# Strand pairing between a minibinder and a hotdog domain

An arginine stood out from the site, a charged side chain on a long strand whose backbone offered hydrogen bonds along both edges. It belonged to an AfsA-related hotdog domain-containing protein from Streptomyces, the target of a 64-residue minibinder. Nothing was measured experimentally; all structures and binding effects were computational predictions.

Target sequence: MRGSTVLAVARTRFTIQDRNVYERLRGRYADMPGLRVVPLPSPASPERVGRSNFEDVVLSPTDSSTRWQLRVDRAHPVLFDHPVDHAPGMLLLEAARQAAQATAHPDASVVVGMSVVFARYAEFDTACWIESESLPDDLNGNRRVLVTGRQQDSDVFCAVVSVASVDGS

Starting binder: MIFIPPLEIEFGPEYRRFEPRAFLKLVEDVPPGARSGDAEGVLTAASPEPNVLRFRPRSVRLRR

Folding the sequences together gives this model.
């Protein structure tokens, strides 16, 4: 055996844009020093989202058990390890994972797959809303959770997160 | 709704033993001059950065 154990495989299609084209398309959002940001809302319980520290929680509760406000903590040393003018994909992936865990809570579960499409950048200057919906199980019996990020009445991302029960099997 | 680019991640059975509270980082290892294509990332337990998925082009069709 030459390799080590594979923990995950990811596949994507990439496109690289010229910086000048990017800035023209983004307008005022490309001007990072001038960005206005939404105040950081209070975190959900870390246990419900599969974390142990409040600073790692990227969801803030609402009056709905299937809707959160995205917590965009630009000071987070891992999620924001370089300057950006929009929420990084790493943060949105974590939001999808946390929403799926919260939806499955209190059942012990592990994420076995994610299928994500990013439609728009999540801007810092308005709230981004994360919503979840249970989907029918897949053919292998895994729970599927649809997680949608929306901002200013538009989709930012759409994810299907597959989770397997961890019951000793 | 159709979103681009799509990203699909499949987690292996040993991922549970890997620190599940670590954050996955996506890093492109796209060659200079590449414009678009399909890429694959693999996370292994032996990676020097075990929470980092590094994408390598699987096949690239060069355009104009």
């Amino acid at each position: 055996m030459r390799g080590s154990t594979v923990l995950a495989v990811a596949r994507t299609r990439f496109t690289i844009q010229d910086r000048n084209v990017y800035e023209r398309l983004r307008g005022r959002y490309a001007d990072m020093p001038g960005l206005r940001v939404v105040p950081l809302p209070s975190p959900a319980s870390p246990e419900r989202v599969g974390r142990s520290n409040f600073e790692d929680v990227v969801l803030s509760p609402t009056d709905s058990s299937t809707r959160w406000q995205l917590r965009v903590d630009r000071a987070h040393p891992v999620l924001f390890d370089h300057p950006v003018d929009h929420a990084p994909g790493m943060l949105l992936l974590e939001a999808a994972r946390q929403a799926a865990q919260a939806t499955a809570h209190p059942d012990a579960s592990v994420v076995v797959g994610m299928s994500v499409v990013f439609a728009r950048y999540a801007e810092f200057d308005t709230a981004c809303w994360i919503e979840s919906e249970s989907l029918p199980d897949d053919l292998n019996g895994n729970r599927r959770v649809l997680v949608t990020g929306r901002q200013q009445d538009s989709d930012v991302f759409c994810a299907v997160v597959s989770v397997a029960s961890v019951d000793g099997s | 709704m159709i979103f681009i680019p799509p990203l699909e991640i499949e987690f292996g059975p040993e991922y549970r033993r890997f620190e599940p509270r670590a954050f996955l980082k996506l890093v492109e290892d796209v060659p200079p001059g590449a414009r678009s294509g399909d890429a694959e990332g693999v996370l292994t337990a032996a990676s020097p950065e075990p929470n980092v998925l590094r994408f390598r082009p699987r096949s690239v069709r060069l355009r104009r």

That arginine, target Arg13, formed a salt bridge with binder Asp38. The binder's second and fourth strands flanked the target strand carrying it, while binder Phe11 and Phe23 lay against broad patches of the target. Each variant was built on the best design so far, and its swaps were carried forward only if the prediction improved.

## The paired strands

The first swap, E10R, reversed a charge on the binder's second strand, where Glu10 shared a backbone hydrogen bond with target Val9. If it was applied, binding was predicted to stay flat. Arg10 kept the same bond, which did not involve the side chain.

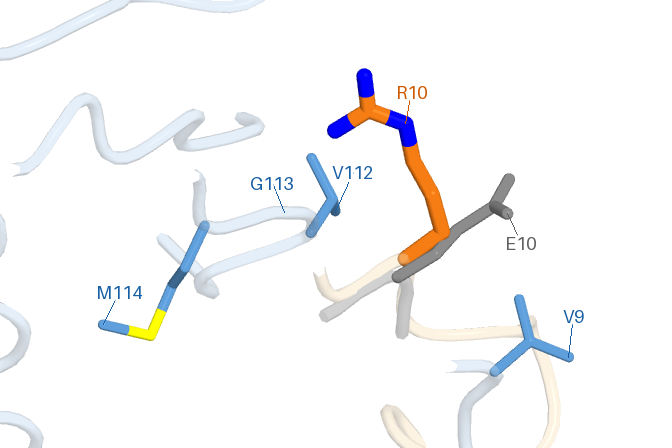
E10R, with the old side chain in gray, the new one in orange, and target Val9, Val112, Gly113 and Met114 in blue. Here and below, any dashes link polar atoms that lie close in one sampled model; only those that persist from model to model count as bonds in the text.

On the same strand, P6L replaced a proline whose backbone bonded to target Thr12. The swap appeared beneficial to predicted binding and was kept. Leu6 paired with the backbone of target Arg13 and rested against Arg13 and Val117, while binder Met1 and Pro5 gained backbone bonds to target Gln17 and Phe118, respectively. Leucine has the amide hydrogen that proline lacks, which probably let the pairing extend.

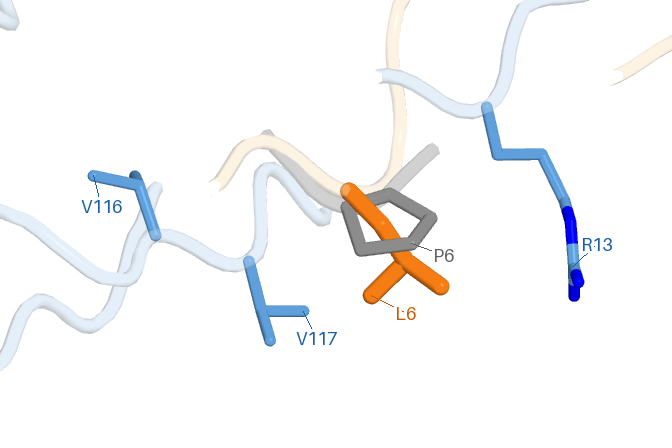
P6L beside target Arg13, Val116 and Val117.

R35A shortened a fourth-strand residue whose backbone paired with target Ile16. Swapped into the best design so far, it did not alter computed binding. Ala35 preserved the pairing, suggesting that the long side chain had added little.

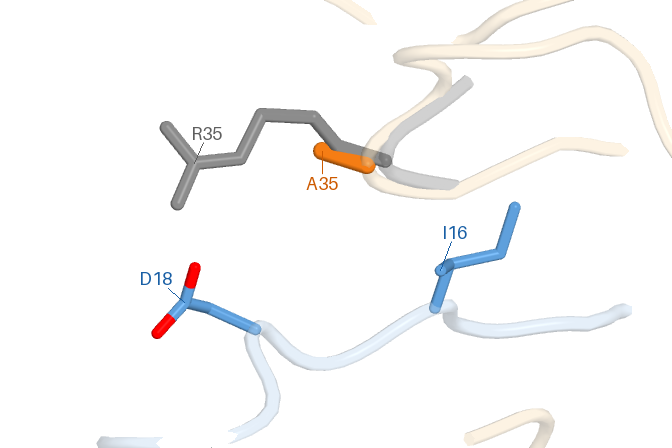
R35A near target Ile16 and Asp18.

## The helix and its adjoining loop

Y15M+R21N changed binder Tyr15, which lay against target Leu7 and Val110, and binder Arg21, which contacted target Gly50 and Arg51. With both applied, binding was expected to hold level. Met15 retained only Leu7, while Asn21 hydrogen-bonded to target Gly50, Arg51, Arg97 and Gln101. The added polar bonds may have merely offset lost packing.

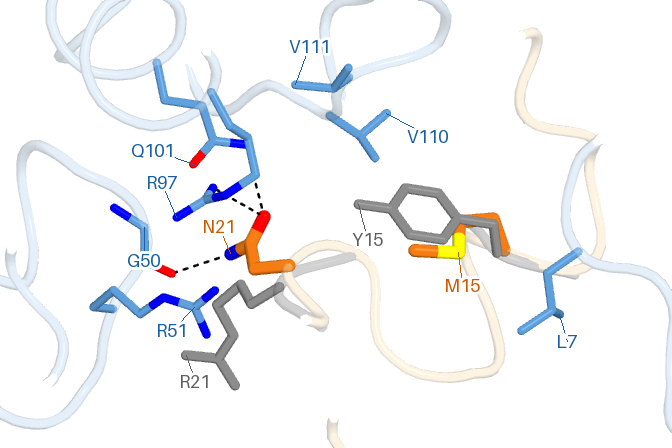
Y15M+R21N among target Leu7, Gly50, Arg51, Arg97, Gln101 and Val110.

## The binder's amino terminus

I4M altered a loop residue resting on target Thr12. It appeared inconsequential for modelled binding. Met4 reached target Phe14 as well, but the extra contact perhaps only repaid the cost of ordering a more flexible side chain.

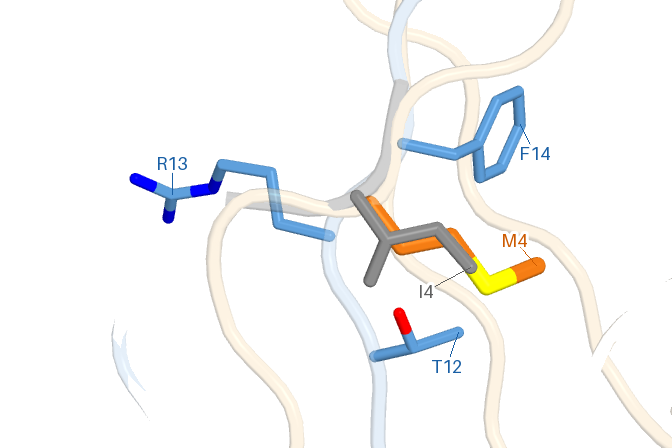
I4M beside target Thr12, Arg13 and Phe14.

M1T+I2Y replaced binder Met1, which paired with target Gln17 and touched Tyr22, and binder Ile2, which grazed target residues 14 to 16. Introduced together, the swaps left predicted binding unchanged. Thr1 kept both contacts and Tyr2 settled against target Phe14, so this end seemed tolerant of different side chains.

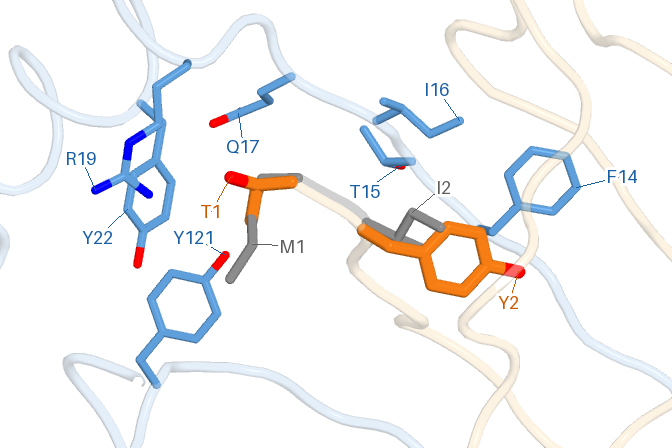
M1T+I2Y with target Phe14, Thr15, Ile16, Gln17 and Tyr22.

## Side chains along the shared sheet

D38Y removed the binder aspartate that bridged to target Arg13. If this swap was made, binding was predicted to stay about the same. Tyr38 leaned on target Arg11 instead, and a few contacts shifted elsewhere. The salt bridge was apparently replaceable.

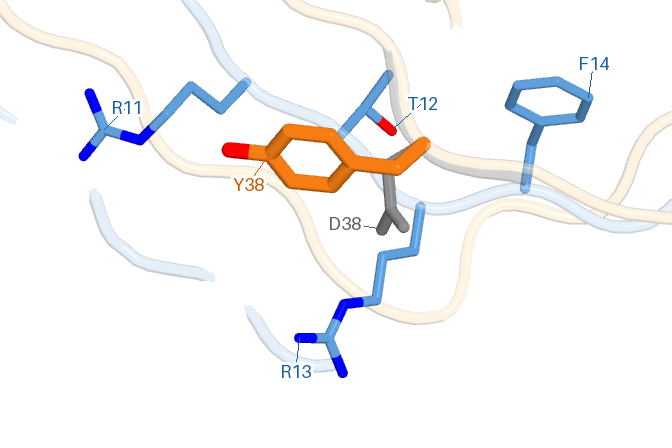
D38Y near target Arg11, Thr12, Arg13 and Phe14.

A34R+L43F enlarged binder Ala34, at the fringe of target Phe14 and Ile16, and binder Leu43, paired with target Leu7 and Ala8. The variant appeared neutral for computed binding. Arg34 hardly met the target, while Phe43 kept the pairing and added target Ala10, probably too small a gain to matter.

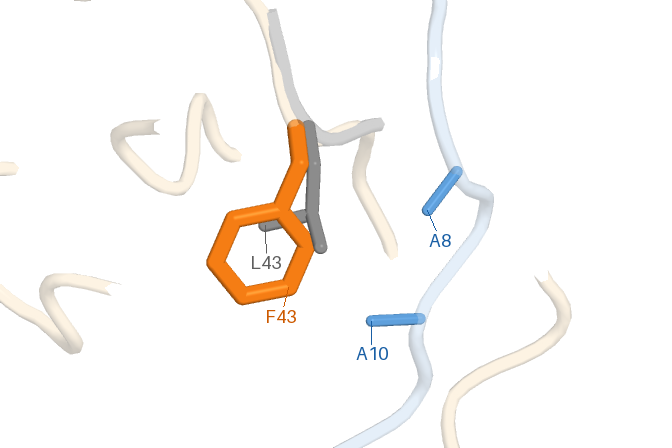
L43F beside target Ala8 and Ala10.

In F3M+E8W, binder Phe3 had packed against target Phe118 and Tyr121, and binder Glu8 had formed a salt bridge with target Arg11 and touched Ser115. Placed in the best design so far, the pair did not shift predicted binding. Those contacts disappeared, but Trp8 lay against target Val9 and Arg11, possibly in compensation. Both positions kept their backbone bonds.

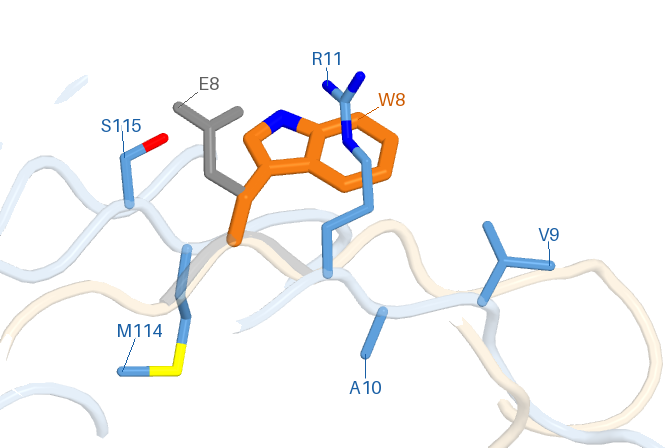
E8W with target Val9, Arg11 and Ser115.

A34P+D38N changed the binder's peripheral Ala34 and Asp38, the partner of target Arg13. With these swaps applied, modelled binding stayed flat. Neither new residue made more than glancing contact, again suggesting that the salt bridge was dispensable.

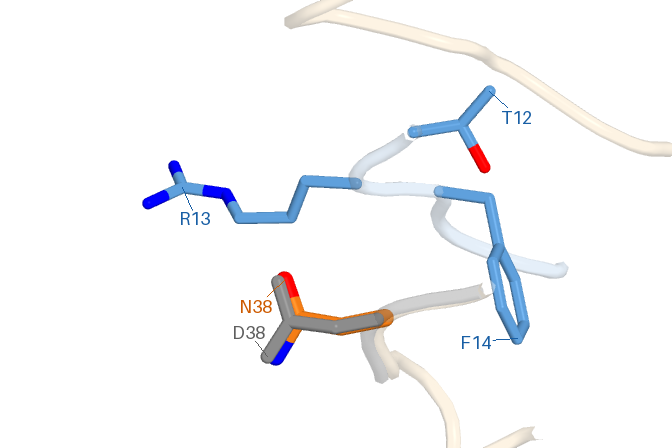
D38N near target Thr12, Arg13 and Phe14.

## The rim and connecting loops

R16Q+R58K altered binder Arg16, which rested on target Val110, and binder Arg58, which brushed target Val6. The pair appeared to make no difference to predicted binding. Gln16 touched target Val110 and Val112, while Lys58 had no lasting contact. Neither arginine seemed essential.

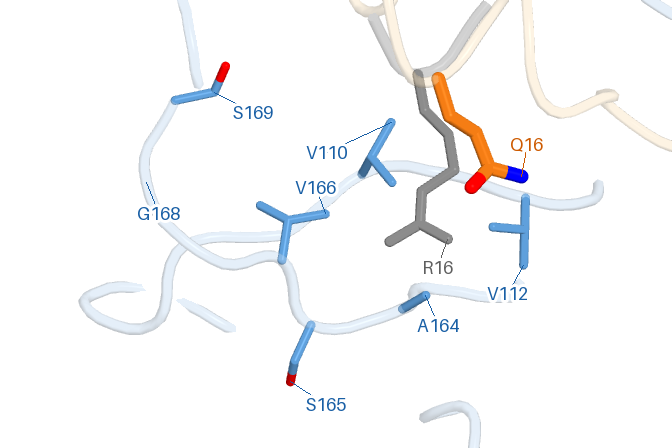
R16Q among target Val110, Val112 and Val166.

A45S+R63E changed binder Ala45, then against target Arg2, and binder Arg63, close to the like charge of target Arg13. Swapped in, the pair did not alter expected binding. Ser45 only skimmed the target, and Glu63 formed a salt bridge with Arg13. The contacts did not explain why turning repulsion into attraction brought no benefit.

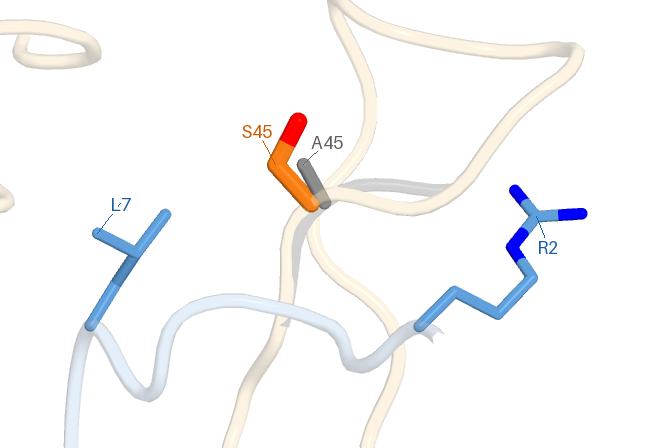
A45S with target Arg2 and Leu7.

P20R+D38E replaced a loop proline that scarcely reached target Arg97 and Val110, and lengthened the acidic partner of target Arg13. If both were applied, binding was predicted to go up, and they were carried forward. Arg20 formed a salt bridge with target Glu47, lay against Gly50 and hydrogen-bonded to Arg51 and Ser52. Glu38 made little contact in this model, so the newly anchored loop was the likelier cause, although neither swap was tested alone.

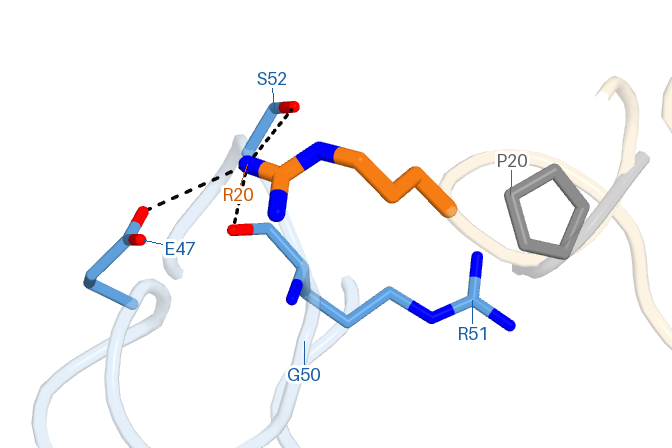
P20R near target Glu47, Gly50, Arg51 and Ser52, with the old binder laid onto the new pose.

L26I+E28L changed two binder loop residues: Leu26 sat against target Leu93, and Glu28 had no stable partner on the target. The pair appeared beneficial to computed binding and was retained. Ile26 largely withdrew from Leu93, whereas Leu28 packed against target Phe14. Covering that aromatic ring with a nonpolar side chain plausibly helped, but the two effects were not separated.

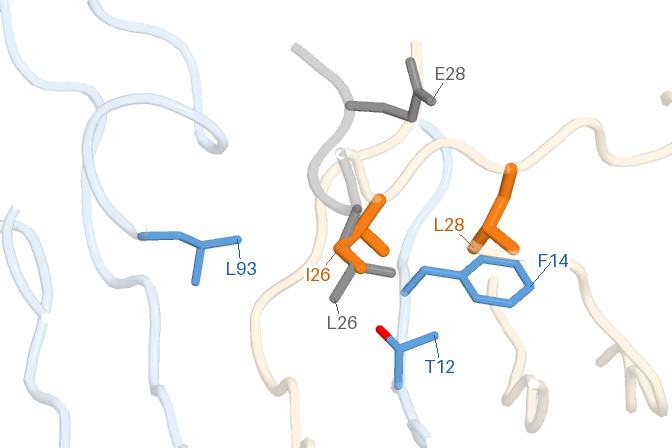
L26I+E28L with target Thr12, Phe14 and Leu93.

## The strand edges and a neighboring loop

E10R was tried again in this background, with binder Glu10 still paired to target Val9. Swapped into the best design so far, it left predicted binding where it was. Arg10 made only the same backbone bond, so charge here seemed unimportant.

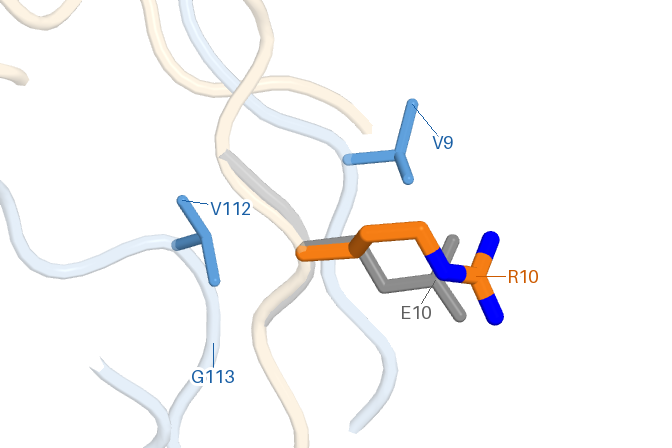
E10R beside target Val9, Val112 and Gly113.

L6P+R20P restored two starting residues. Binder Leu6 had bonded to target Thr12 and Arg13, and binder Arg20 to target Arg51 and Ser52. If both prolines returned, binding was predicted to fall sharply, and the variant was set aside. Pro6 lost the backbone pairing with Arg13, Pro20 kept only a backbone bond to Arg51, and binder Phe3 left target Phe118 and Tyr121. Missing hydrogen-bond donors probably contributed, though each position's share was unknown.

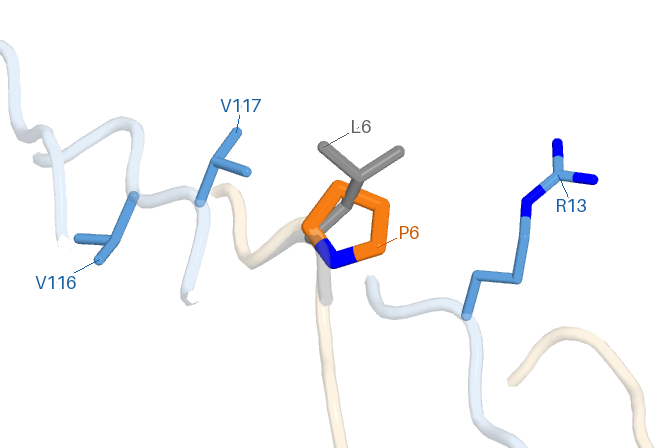
L6P beside target Arg13, Val116 and Val117.

I9M+E38P changed binder Ile9, paired with target Met114, and binder Glu38, which by then formed a salt bridge with target Arg13. The pair appeared strongly detrimental to modelled binding and was dropped. Met9 kept its pairing and added packing against target Ala10 and Met114. Pro38 lost the bridge, and binder Phe3 and Pro5 also lost packing. Since tyrosine and asparagine had been tolerated at position 38 without the bridge, distortion of the strand by proline seemed likelier than loss of charge. A cost from Met9 could not be excluded.

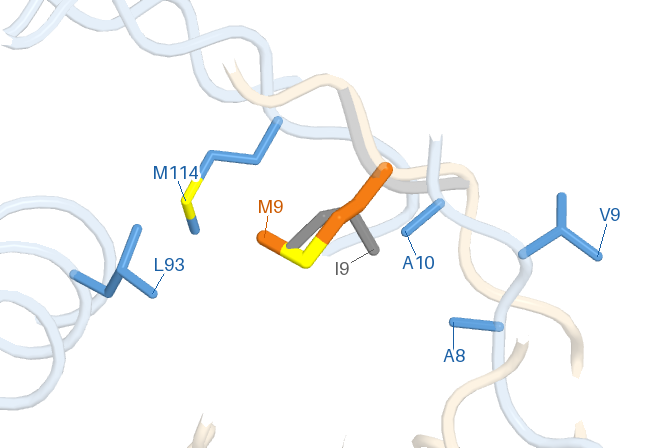
I9M among target Ala8, Ala10, Leu93 and Met114.

## The face of the helix

In E19Q+L28I, binder Glu19 had formed a salt bridge with target Arg97, touched Val110 and hydrogen-bonded to Gln101 and Val111, while binder Leu28 had covered target Phe14. Swapped in together, the changes did not alter computed binding. Gln19 lost the bridge but hydrogen-bonded to target Arg97, Ser109 and Val111, and Ile28 stayed on Phe14. Both were apparently adequate substitutes.

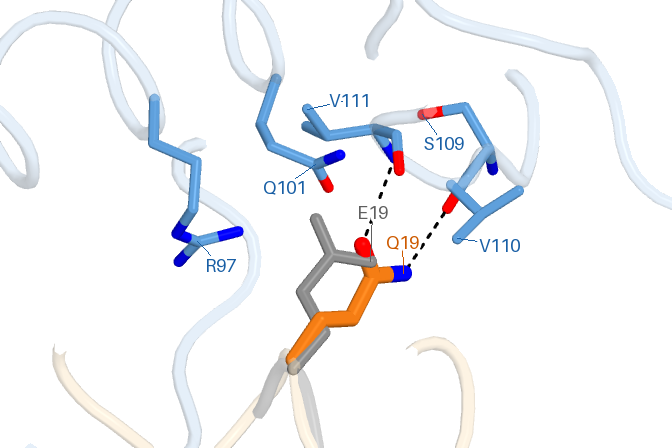
E19Q with target Arg97, Gln101, Ser109, Val110 and Val111.

F18R+E19Q combined the same glutamate swap with replacement of binder Phe18, which rested on target Leu7. If both were applied, binding was expected to go down, so neither was kept. Arg18 scarcely reached Leu7, Gln19 held only target Val110 and Val111, and binder Phe23 lost target Met90. Because E19Q had been tolerated alongside L28I, loss of nonpolar packing at position 18 was the likelier cause, although it was not isolated.

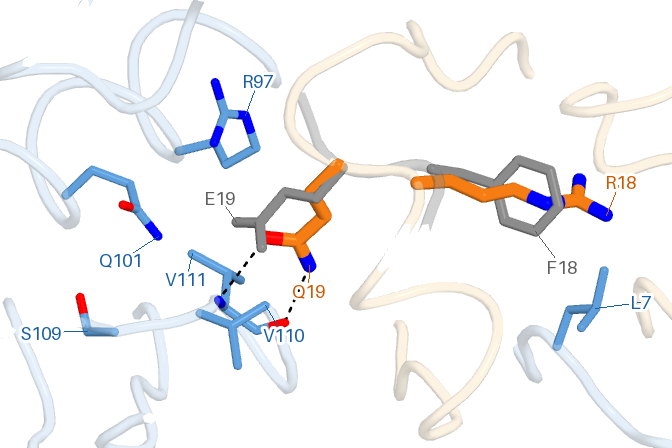
F18R+E19Q near target Leu7, Arg97, Val110 and Val111.

## The whole interface

The best design overall carried P6L+P20R+L26I+E28L+D38E. It was predicted to bind far better than the starting binder, and its interface was modelled with confidence.

Final binder: MIFIPLLEIEFGPEYRRFERRAFLKIVLDVPPGARSGEAEGVLTAASPEPNVLRFRPRSVRLRR

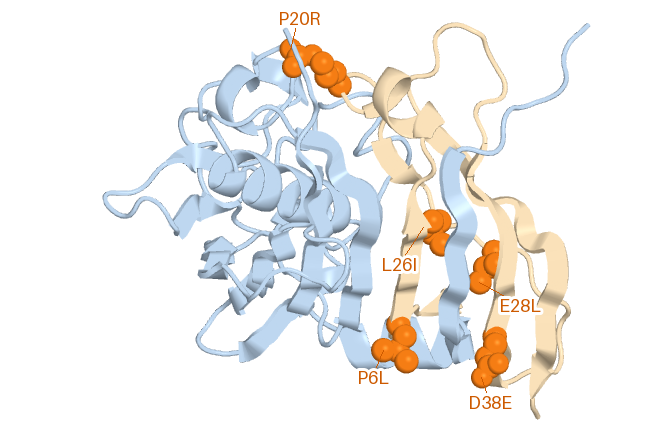
The final complex, with the target in pale blue, the binder in pale orange and side chains that differ from the start as orange spheres.

The predictions favored a binder that paired along both edges of the target strand bearing Arg13, using residues 1 to 12 on one side and 35 to 43 on the other. Binder position 6 did better with leucine, which offered both a backbone amide hydrogen and packing. Positions 10 and 35 contributed through their backbones and accepted different side chains.

Around this framework, the favored design placed a hydrogen-bonding arginine at binder position 20 beside target Arg51 and Ser52. Leucine or isoleucine suited position 28 over target Phe14, phenylalanine suited position 18 over target Leu7, and glutamate or glutamine served at position 19. Binder Phe11 and Phe23 kept broad contacts but were never varied, so their importance was inferred from structure alone.

Variants with proline at binder positions 6 and 20, proline at 38 or arginine at 18 fared worse, always in combination with another swap. Adding or removing salt bridges to target Arg11 and Arg13 seemed to matter little. Overall, the predictions favored uninterrupted backbone pairing, a hydrogen-bonded loop and nonpolar cover for the target's nonpolar side chains.